# Nanobody variants against a Physalacriaceae protein related to nuclear receptor 2C2-associated protein

Target sequence: MPLAGPETCWTSQQGLPQFVQLAFPATTSPQTLSITFQGGFVGTECHLQVPDEAGKWTTAQTVYPEDVNRAQEFELDPAKFHEISALKIVMVASSDFFGRITIYNIELR

Starting nanobody, numbered sequentially along the chain: EVQLVESGGGLVQAGGSLRLSCVASGIIIDKAYMAWYRQPPGNERDWVATIVRRKIVYADSVKGRFTVSRDNAKNTLYLQMNSLEPEDTATYYCWDILDDIWGQGTLVTVSS

This is the structural model for those sequences.
């Protein structure tokens, strides 16, 4: 479920959980995750998973975005996000009654 | 190791009821992030319900007819299915969301 092309957003179907997966061409050590949701369709509990040494997805950090439209930034634990090859964002809760989620932007810095 | 074993499926007439069980090992069901999904014959898996701690969210097509519950002493998740319709025919799966572990499924066939 990559981000859509220019000027578009990603909107999930109903149901939980929903996933966004990012793969990196080279390993990276991000310090901050920035997410912009549509208010009313916010992933309010997100488990940030990275591959462990065996390649299994393991939750490195959990974040709790607010039900707002603005970009929200979350500081990442440097011990857990060192030289990662991929990131999976597992959204297990939504402000929408049917579990729909709309994302306008995801950035890692 | 996490294991999930579904049971309780079978053949039932329209309007009938069934209760499915998902017995878990390797996790504590009361603290797990769990879901029920179903796969109708020849189709993609459809979301049925999600339970996270004390919150339960149902797909619109099953709301009011299906109820999720837990028995923590038996480490078991239940799906009570009432007022069954032929469109409910599917293999039903429980899913441990964060570990990405599925059970093998239990088949429910609803005849008209």
């Amino acid at each position: 479920m990559p981000l859509a092309g220019p000027e578009t957003c990603w909107t999930s179907q109903q149901g939980l959980p929903q996933f966004v997966q990012l793969a990196f061409p080279a390993t990276t050590s991000p310090q901050t995750l920035s997410i912009t949701f549509q208010g009313g369709f916010v992933g309010t509990e997100c488990h940030l998973q990275v591959p462990d040494e065996a390649g299994k997805w393991t939750t490195a950090q959990t974040v709790y975005p607010e039900d707002v439209n603005r970009a929200q930034e979350f500081e990442l634990d440097p011990a857990k996000f060192h030289e990662i090859s991929a990131l999976k964002i597992v959204m297990v809760a939504s402000s929408d009654f049917f579990g729909r989620i709309t994302i306008y932007n995801i950035e890692l810095r | 190791e996490v294991q999930l074993v579904e049971s309780g499926g079978g053949l039932v007439q329209a309007g009938g009821s069934l209760r499915l069980s998902c017995v878990a090992s390797g996790i504590i069901i009361d603290k797990a992030y769990m879901a029920w999904y179903r796969q109708p014959p020849g189709n993609e898996r459809d979301w049925v319900a999600t339970i996270v701690r004390r919150k339960i969210v149902y797909a619109d097509s099953v709301k009011g007819r299906f109820t999720v519950s837990r028995d923590n002493a038996k480490n078991t998740l239940y799906l009570q299915m009432n007022s069954l319709e032929p469109e409910d025919t599917a293999t039903y799966y429980c899913w441990d969301i964060l570990d990405d572990i599925w059970g093998q499924g239990t088949l429910v066939t609803v005849s008209s």

All structures and outcomes here are computed predictions, and none has been checked by experiment.

## CDR2 and the target's Leu16 loop

Thr50→Ile with Val57→Thr, both in the binder's CDR2, is predicted to enhance affinity over the starting design. Thr50 touches target Leu16 and hydrogen-bonds to its backbone. Ile50 gives up that bond but spans target Leu16, Pro17 and Val92, a nonpolar patch that plausibly suits it. Binder Tyr37 now bonds to the Leu16 backbone, and binder Val52 reaches target Val92. Val57 only grazes target Phe97, and Thr57 has no lasting contact. The edits share the credit, and this variant becomes the working design.

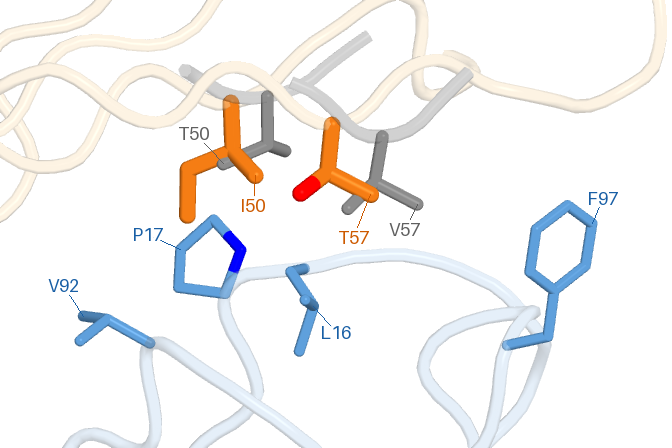
Thr50→Ile and Val57→Thr with target Leu16, Pro17, Val92 and Phe97, showing old side chains in gray, new ones in orange and target residues in blue. Dashes in these pictures mark polar contacts in a single prediction; the text follows the consensus of the predictions, so the two can differ.

Given Ile50→Thr and Ala59→Thr, the binder is expected to bind much worse. Thr50 regains its backbone bond to target Leu16 but loses Pro17 and Val92, and the bond from binder Tyr37 disappears. Thr59, also in CDR2, drops alanine's faint contact with target Gln14. Reduced nonpolar coverage is a likely cause, although Thr59 may contribute.

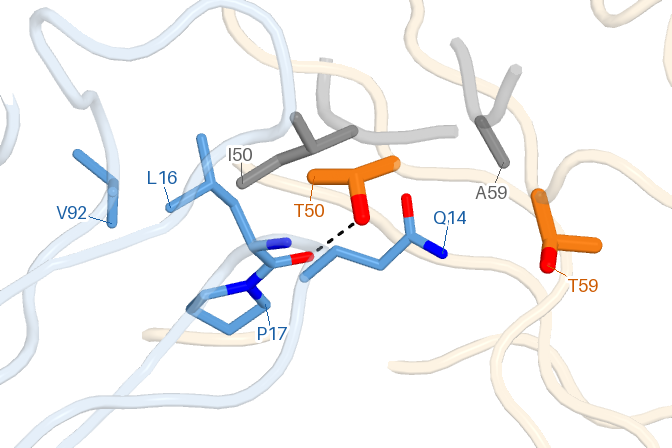
Ile50→Thr and Ala59→Thr with target Gln14, Leu16, Pro17 and Val92.

## Around target Glu45 and Val92

Tyr33→Phe in CDR1 with Arg53→Lys in CDR2 leaves the predicted hold far looser than that of the working design. Tyr33 hydrogen-bonds to target Glu45 and lies against His47 and Val92, while Arg53 forms a salt bridge with Glu45. Phenylalanine lacks the hydroxyl, and lysine offers a shorter reach and fewer hydrogen bonds, so both links may suffer. The variant cannot be placed reliably on the target, leaving its contacts unknown.

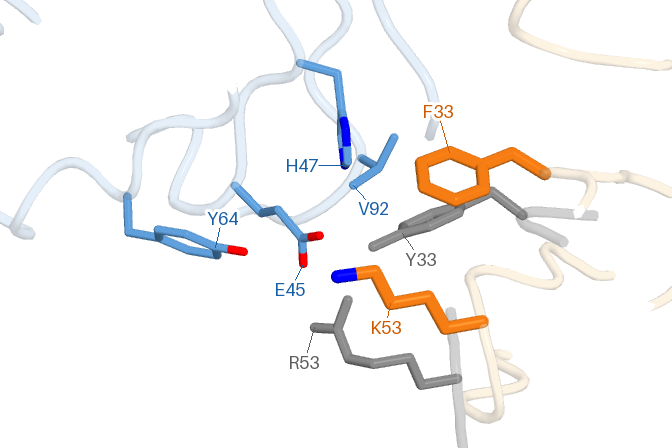
Tyr33→Phe and Arg53→Lys with target Glu45, His47, Tyr64 and Val92.

By the model's reckoning, the variant with Arg53→Glu and Ala59→Tyr is a much weaker binder than the working design. An acid replaces the salt-bridge partner of target Glu45 and may repel it, while a large ring replaces a methyl group near target Gln14. No dependable binding mode emerges to separate charge from crowding.

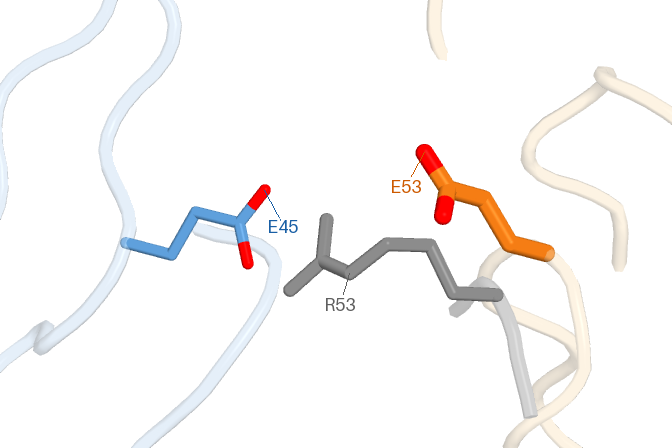
Arg53→Glu with target Glu45.

Tyr33→Asn with Arg53→Lys is predicted to reduce affinity sharply, and the binder's placement is uncertain. Asparagine can hydrogen-bond but is probably too small and polar to cover target His47 and Val92 as tyrosine does. Lys53 is again present, so its own effect remains unresolved.

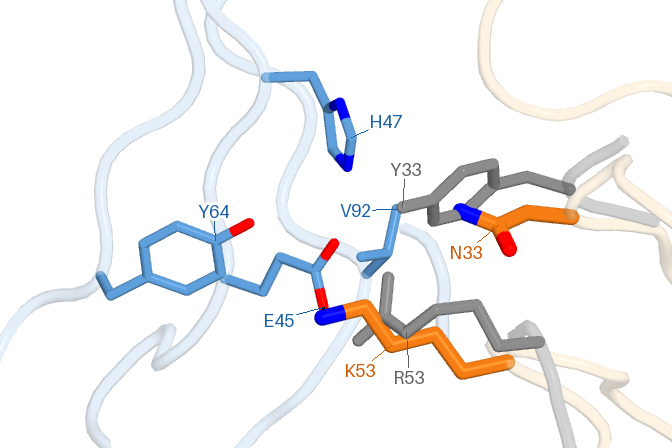
Tyr33→Asn and Arg53→Lys with target Glu45, His47, Tyr64 and Val92.

With Val52→Thr alone, in CDR2, the binder is predicted to bind worse. Val52 rests against target Val92, whereas the similarly shaped but more polar Thr52 finds no steady partner. Binder Arg53 also loses its salt bridge to target Glu45, and binder Trp47 leaves target Gln14. In this setting, with Ile50 nearby, the hydroxyl appears to unsettle the local fit.

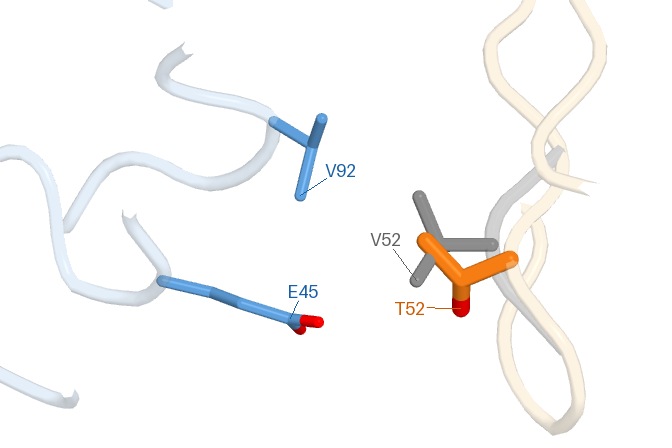
Val52→Thr with target Glu45 and Val92.

Tyr33→Asn with the CDR3 edit Ile97→Met greatly loosens the modelled hold. The first edit again removes the ring from target His47 and Val92, and the second swaps a branched side chain on target Pro17 for a flexible one. Either could cost packing, but the predicted complex is too uncertain to tell.

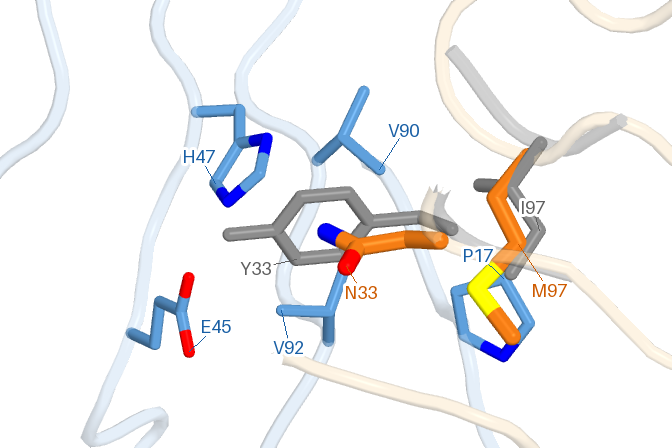
Tyr33→Asn and Ile97→Met with target Pro17, Glu45, His47, Val90 and Val92.

The model rates the Tyr33→Ile variant a stronger binder than the working design. Ile33 keeps the contacts with target His47 and Val92 but gives up the hydrogen bond to Glu45, and binder Trp47 loses target Gln14. That hydrogen bond is evidently dispensable. The contacts alone do not explain the gain, though a compact nonpolar side chain may fit more snugly. Ile33 is carried forward.

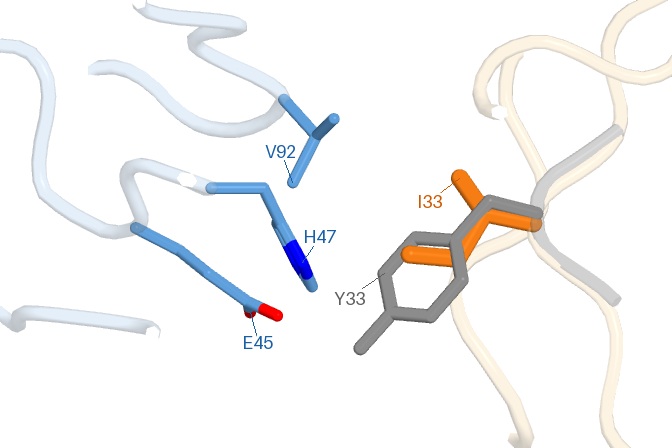
Tyr33→Ile with target Glu45, His47 and Val92.

## CDR1, CDR3 and neighbors along the target's strands

Ile97→Leu with Leu98→Met, both in CDR3, is predicted to lower affinity greatly relative to the updated working design. Ile97 sits on target Pro17, while Leu98 lies against target His47 and Val90 and hydrogen-bonds through its backbone to Gln49. Both replacements stay nonpolar, yet no credible docking results, which suggests that shape matters at one or both positions.

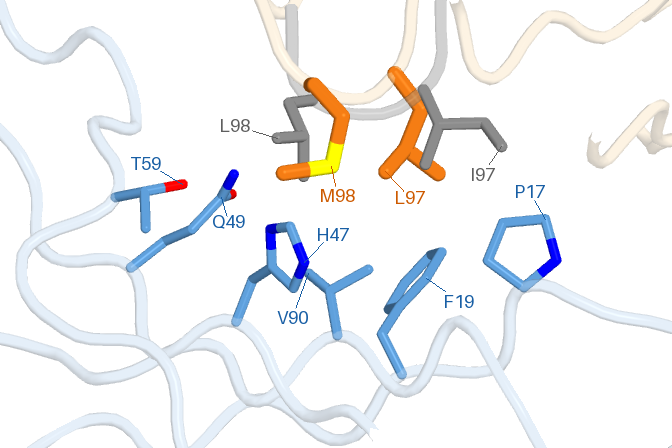
Ile97→Leu and Leu98→Met with target Pro17, Phe19, His47, Gln49 and Val90.

If the binder receives Ile33→Thr and Ile50→Leu, it is expected to bind far worse. Both isoleucines touch target Val92, with Ile33 also meeting His47 and Ile50 meeting Leu16 and Pro17. Threonine adds polarity and leucine moves the branch point, so this shared patch may be disturbed from two sides. The new arrangement is unresolved.

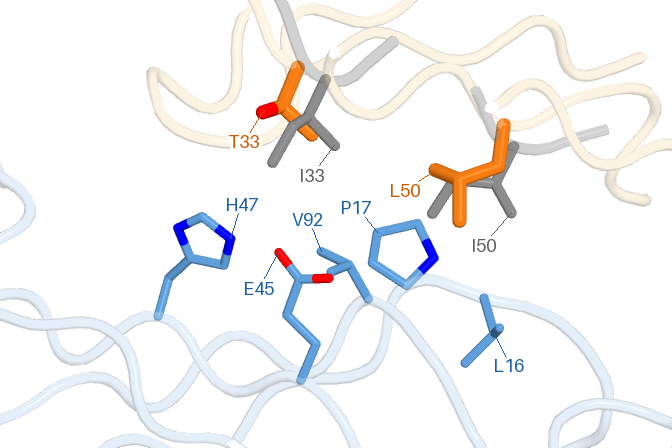
Ile33→Thr and Ile50→Leu with target Leu16, Pro17, His47 and Val92.

Ile33→Val with Trp95→Tyr in CDR3 leaves the computed grip much weaker, with no trustworthy placement. Valine offers one carbon fewer to target His47 and Val92. Tyrosine is smaller and more polar than the indole that covers target Pro17 and Phe19. Lost nonpolar surface at either site could be responsible.

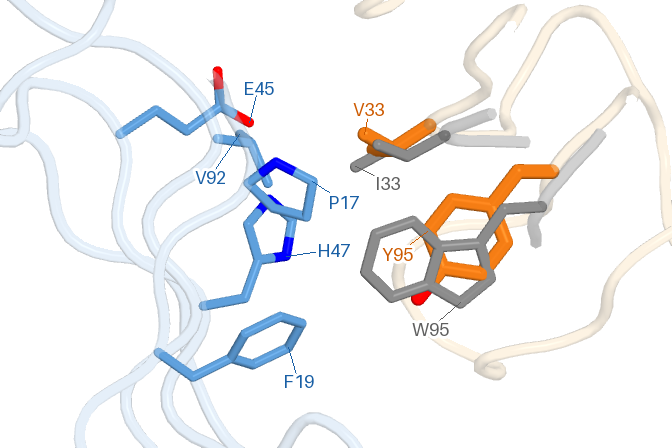
Ile33→Val and Trp95→Tyr with target Pro17, Phe19, His47 and Val92.

In the prediction, the variant with Ile33→Leu and Asp99→Ser is a far weaker binder, and its position on the target is unclear. Leucine matches isoleucine in size but may sit differently against target His47 and Val92. Asp99, in CDR3, only brushes target Lys56, though serine would remove any charge attraction there. Neither edit can be singled out.

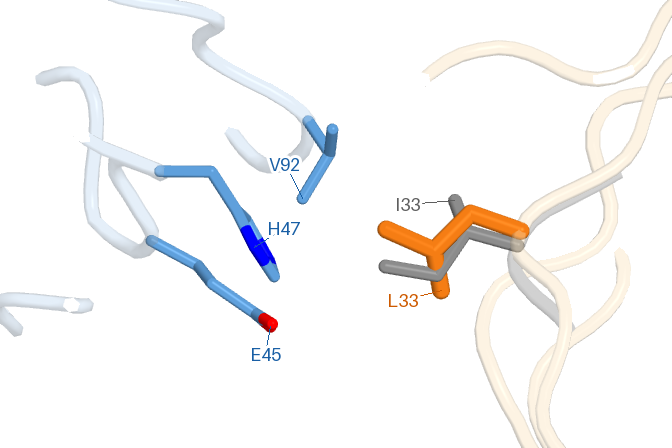
Ile33→Leu with target Glu45, His47 and Val92.

Ile33→Thr on its own is predicted to cut affinity steeply. Thr33 loses target His47 and scarcely reaches Val92. Threonine retains the branching of isoleucine, so the position appears to need nonpolar bulk as well, which tyrosine also supplies. This edit could by itself account for the earlier result with Leu50.

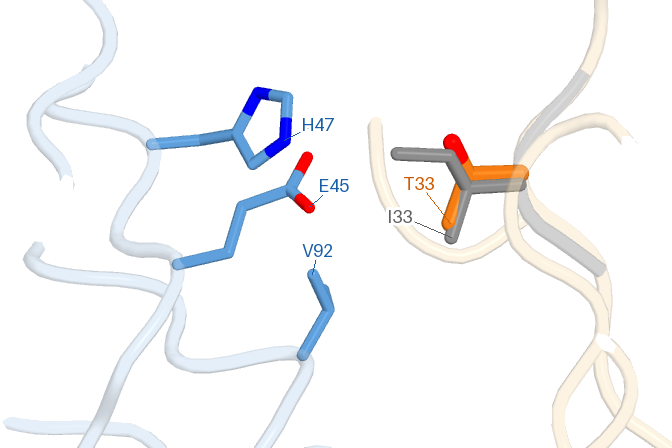
Ile33→Thr with target Glu45, His47 and Val92.

With Leu98→Arg, the binder is expected to bind much worse, and the model finds no convincing complex. Arginine could in principle keep the backbone bond to target Gln49. The probable difficulty is a long, charged side chain where leucine nestles against target His47 and Val90.

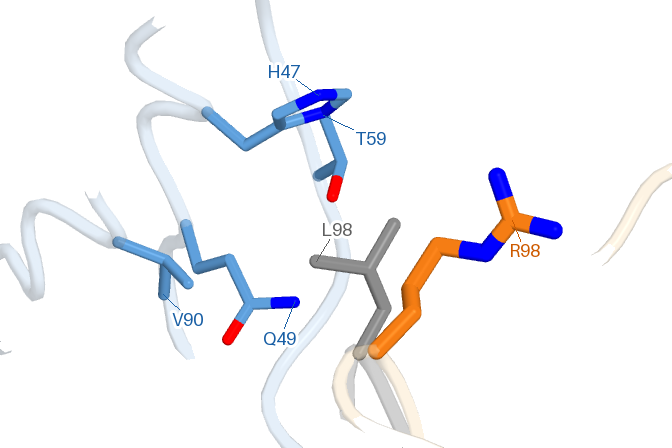
Leu98→Arg, laid onto the earlier design's pose, with target His47, Gln49, Thr59 and Val90.

Ile33→Glu with Ile97→Glu leaves the predicted hold far looser. Charges replace the nonpolar groups that meet target His47, Val92 and Pro17, and burying them would be costly. Glu33 might also repel target Glu45. These reasons are tentative, since no reliable binding geometry is obtained.

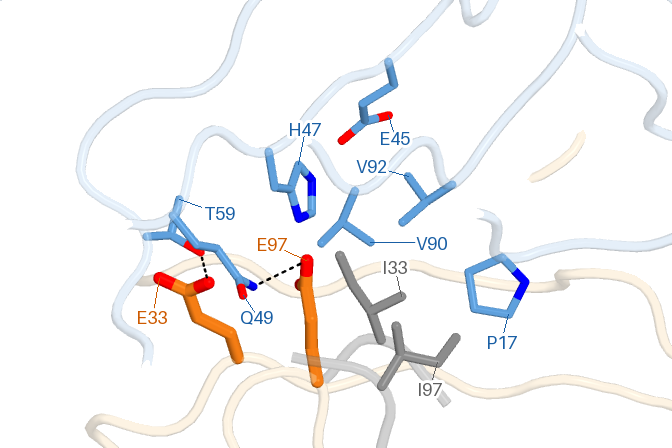
Ile33→Glu and Ile97→Glu with target Pro17, Glu45, His47 and Val92.

## The CDR2 surface and CDR3

By the model's estimate, the variant with Ile50→Val and Val52→Thr binds more strongly than the working design. Val50 keeps only target Leu16, letting go of Pro17 and Val92, while Thr52 touches both Val92 and Glu45. Three further contacts appear: binder Tyr37 with target Pro17, binder Trp47 with target Leu16, and binder Arg54 with target Tyr64. Binder Ile33 loses target His47, and the salt bridge from binder Arg53 to target Glu45 is gone.

Thr52 is unfavorable in the earlier setting of Ile50 and Tyr33, so its effect seems to depend on its neighbors. The smaller Val50 may let the surface settle differently, but that edit is not tested alone. The pair enters the working design.

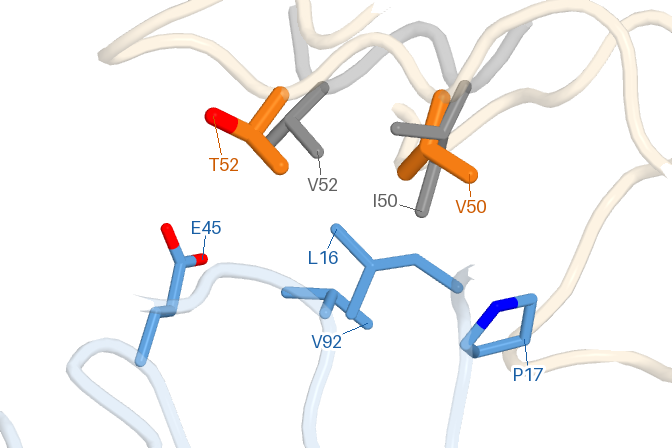
Ile50→Val and Val52→Thr with target Leu16, Pro17, Glu45 and Val92.

Arg54→Gln with Thr57→Lys, both in CDR2, is predicted to reduce affinity severely. In the working design, Arg54 lies against target Tyr64 and Thr57 now touches target Leu16. Glutamine removes a long cationic side chain of the kind that pairs well with aromatic rings, and lysine brings bulk and charge beside a leucine. The variant has no well-defined placement to distinguish these explanations.

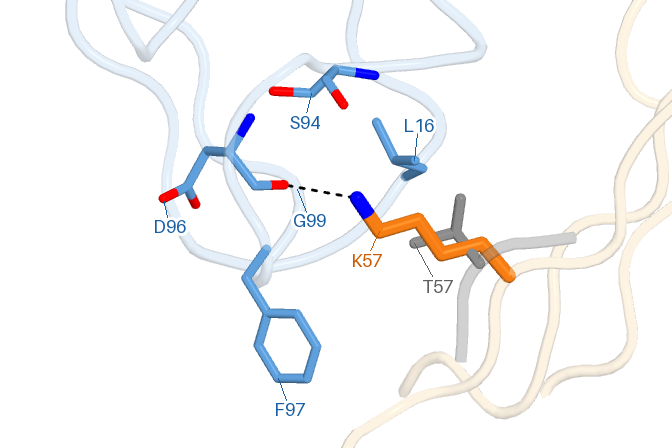
Thr57→Lys with target Leu16, Ser94, Asp96 and Phe97.

Given Ile97→Thr and Leu98→Asp, the binder is predicted to bind far worse. Thr97 still touches target Pro17 and Asp98 hydrogen-bonds to target Gln49, but leucine's contacts with His47 and Val90 vanish and the binder shifts. Binder Ile33 gains target His47 and Val90, and binder Val50 gains target Pro17. Meanwhile, binder Tyr37, Thr52 and Lys55 lose target Pro17, Glu45 and Ala93, respectively. The new contacts apparently cannot make up for a more polar CDR3, and neither edit is kept.

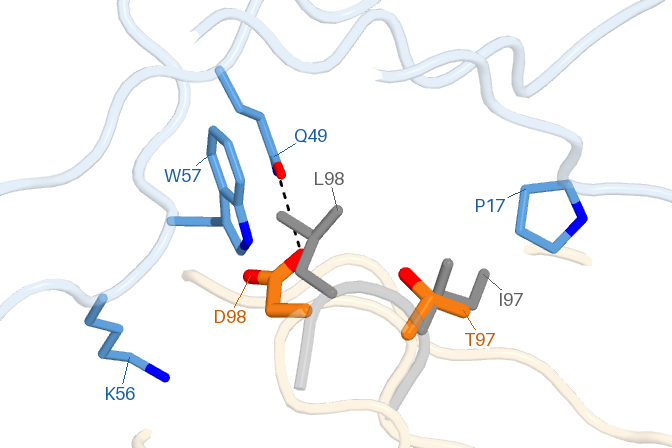
Ile97→Thr and Leu98→Asp, with the old binder laid onto the new pose, beside target Pro17, Gln49, Lys56 and Trp57.

## The interface as a whole

The best design overall carries Tyr33→Ile, Thr50→Val, Val52→Thr and Val57→Thr. It is predicted to bind far better than the starting nanobody, and its interface is modelled with confidence.

Final sequence: EVQLVESGGGLVQAGGSLRLSCVASGIIIDKAIMAWYRQPPGNERDWVAVITRRKITYADSVKGRFTVSRDNAKNTLYLQMNSLEPEDTATYYCWDILDDIWGQGTLVTVSS

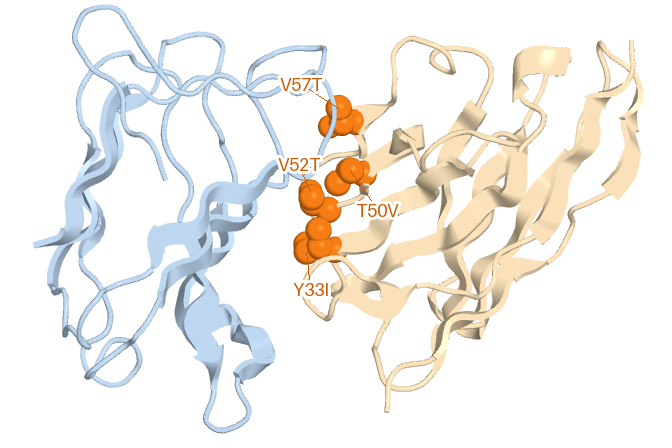
The final complex, with the target in pale blue, the binder in pale orange and side chains that differ from the start as orange spheres.

The predictions favor closely fitted, largely nonpolar coverage of target Leu16, Pro17, Phe19, His47, Val90 and Val92. The clearest single-edit evidence supports isoleucine at binder position 33, against target Val92, and leucine at 98, against target His47 and Val90 with a backbone bond to Gln49. Binder Trp95 and Ile97 provide a broad ring and a branched aliphatic group over target Pro17, although both are varied only in pairs. In CDR2, the favored combination is compact Val50 on target Leu16 with Thr52 between target Glu45 and Val92.

Around this core, binder Thr57 meets target Leu16, binder Arg54 meets target Tyr64, and binder Lys55 touches target Ala93 and bonds to the Ser94 backbone. The unedited framework also takes part: Tyr37 bonds to the backbone of target Leu16, Trp47 covers target Gly15, Leu16 and Phe98, and Asp60 and Lys63 meet target Phe98 and Phe97, respectively.

The hydrogen bond and salt bridge to target Glu45 appear optional, although every variant replacing binder Arg53 fares poorly alongside its second edit. The predictions disfavor small polar or charged residues at binder positions 33 and 98 and, less certainly, at 97. They also argue against assuming that one nonpolar side chain can stand in for another, or that an edit keeps its effect once its neighbors change.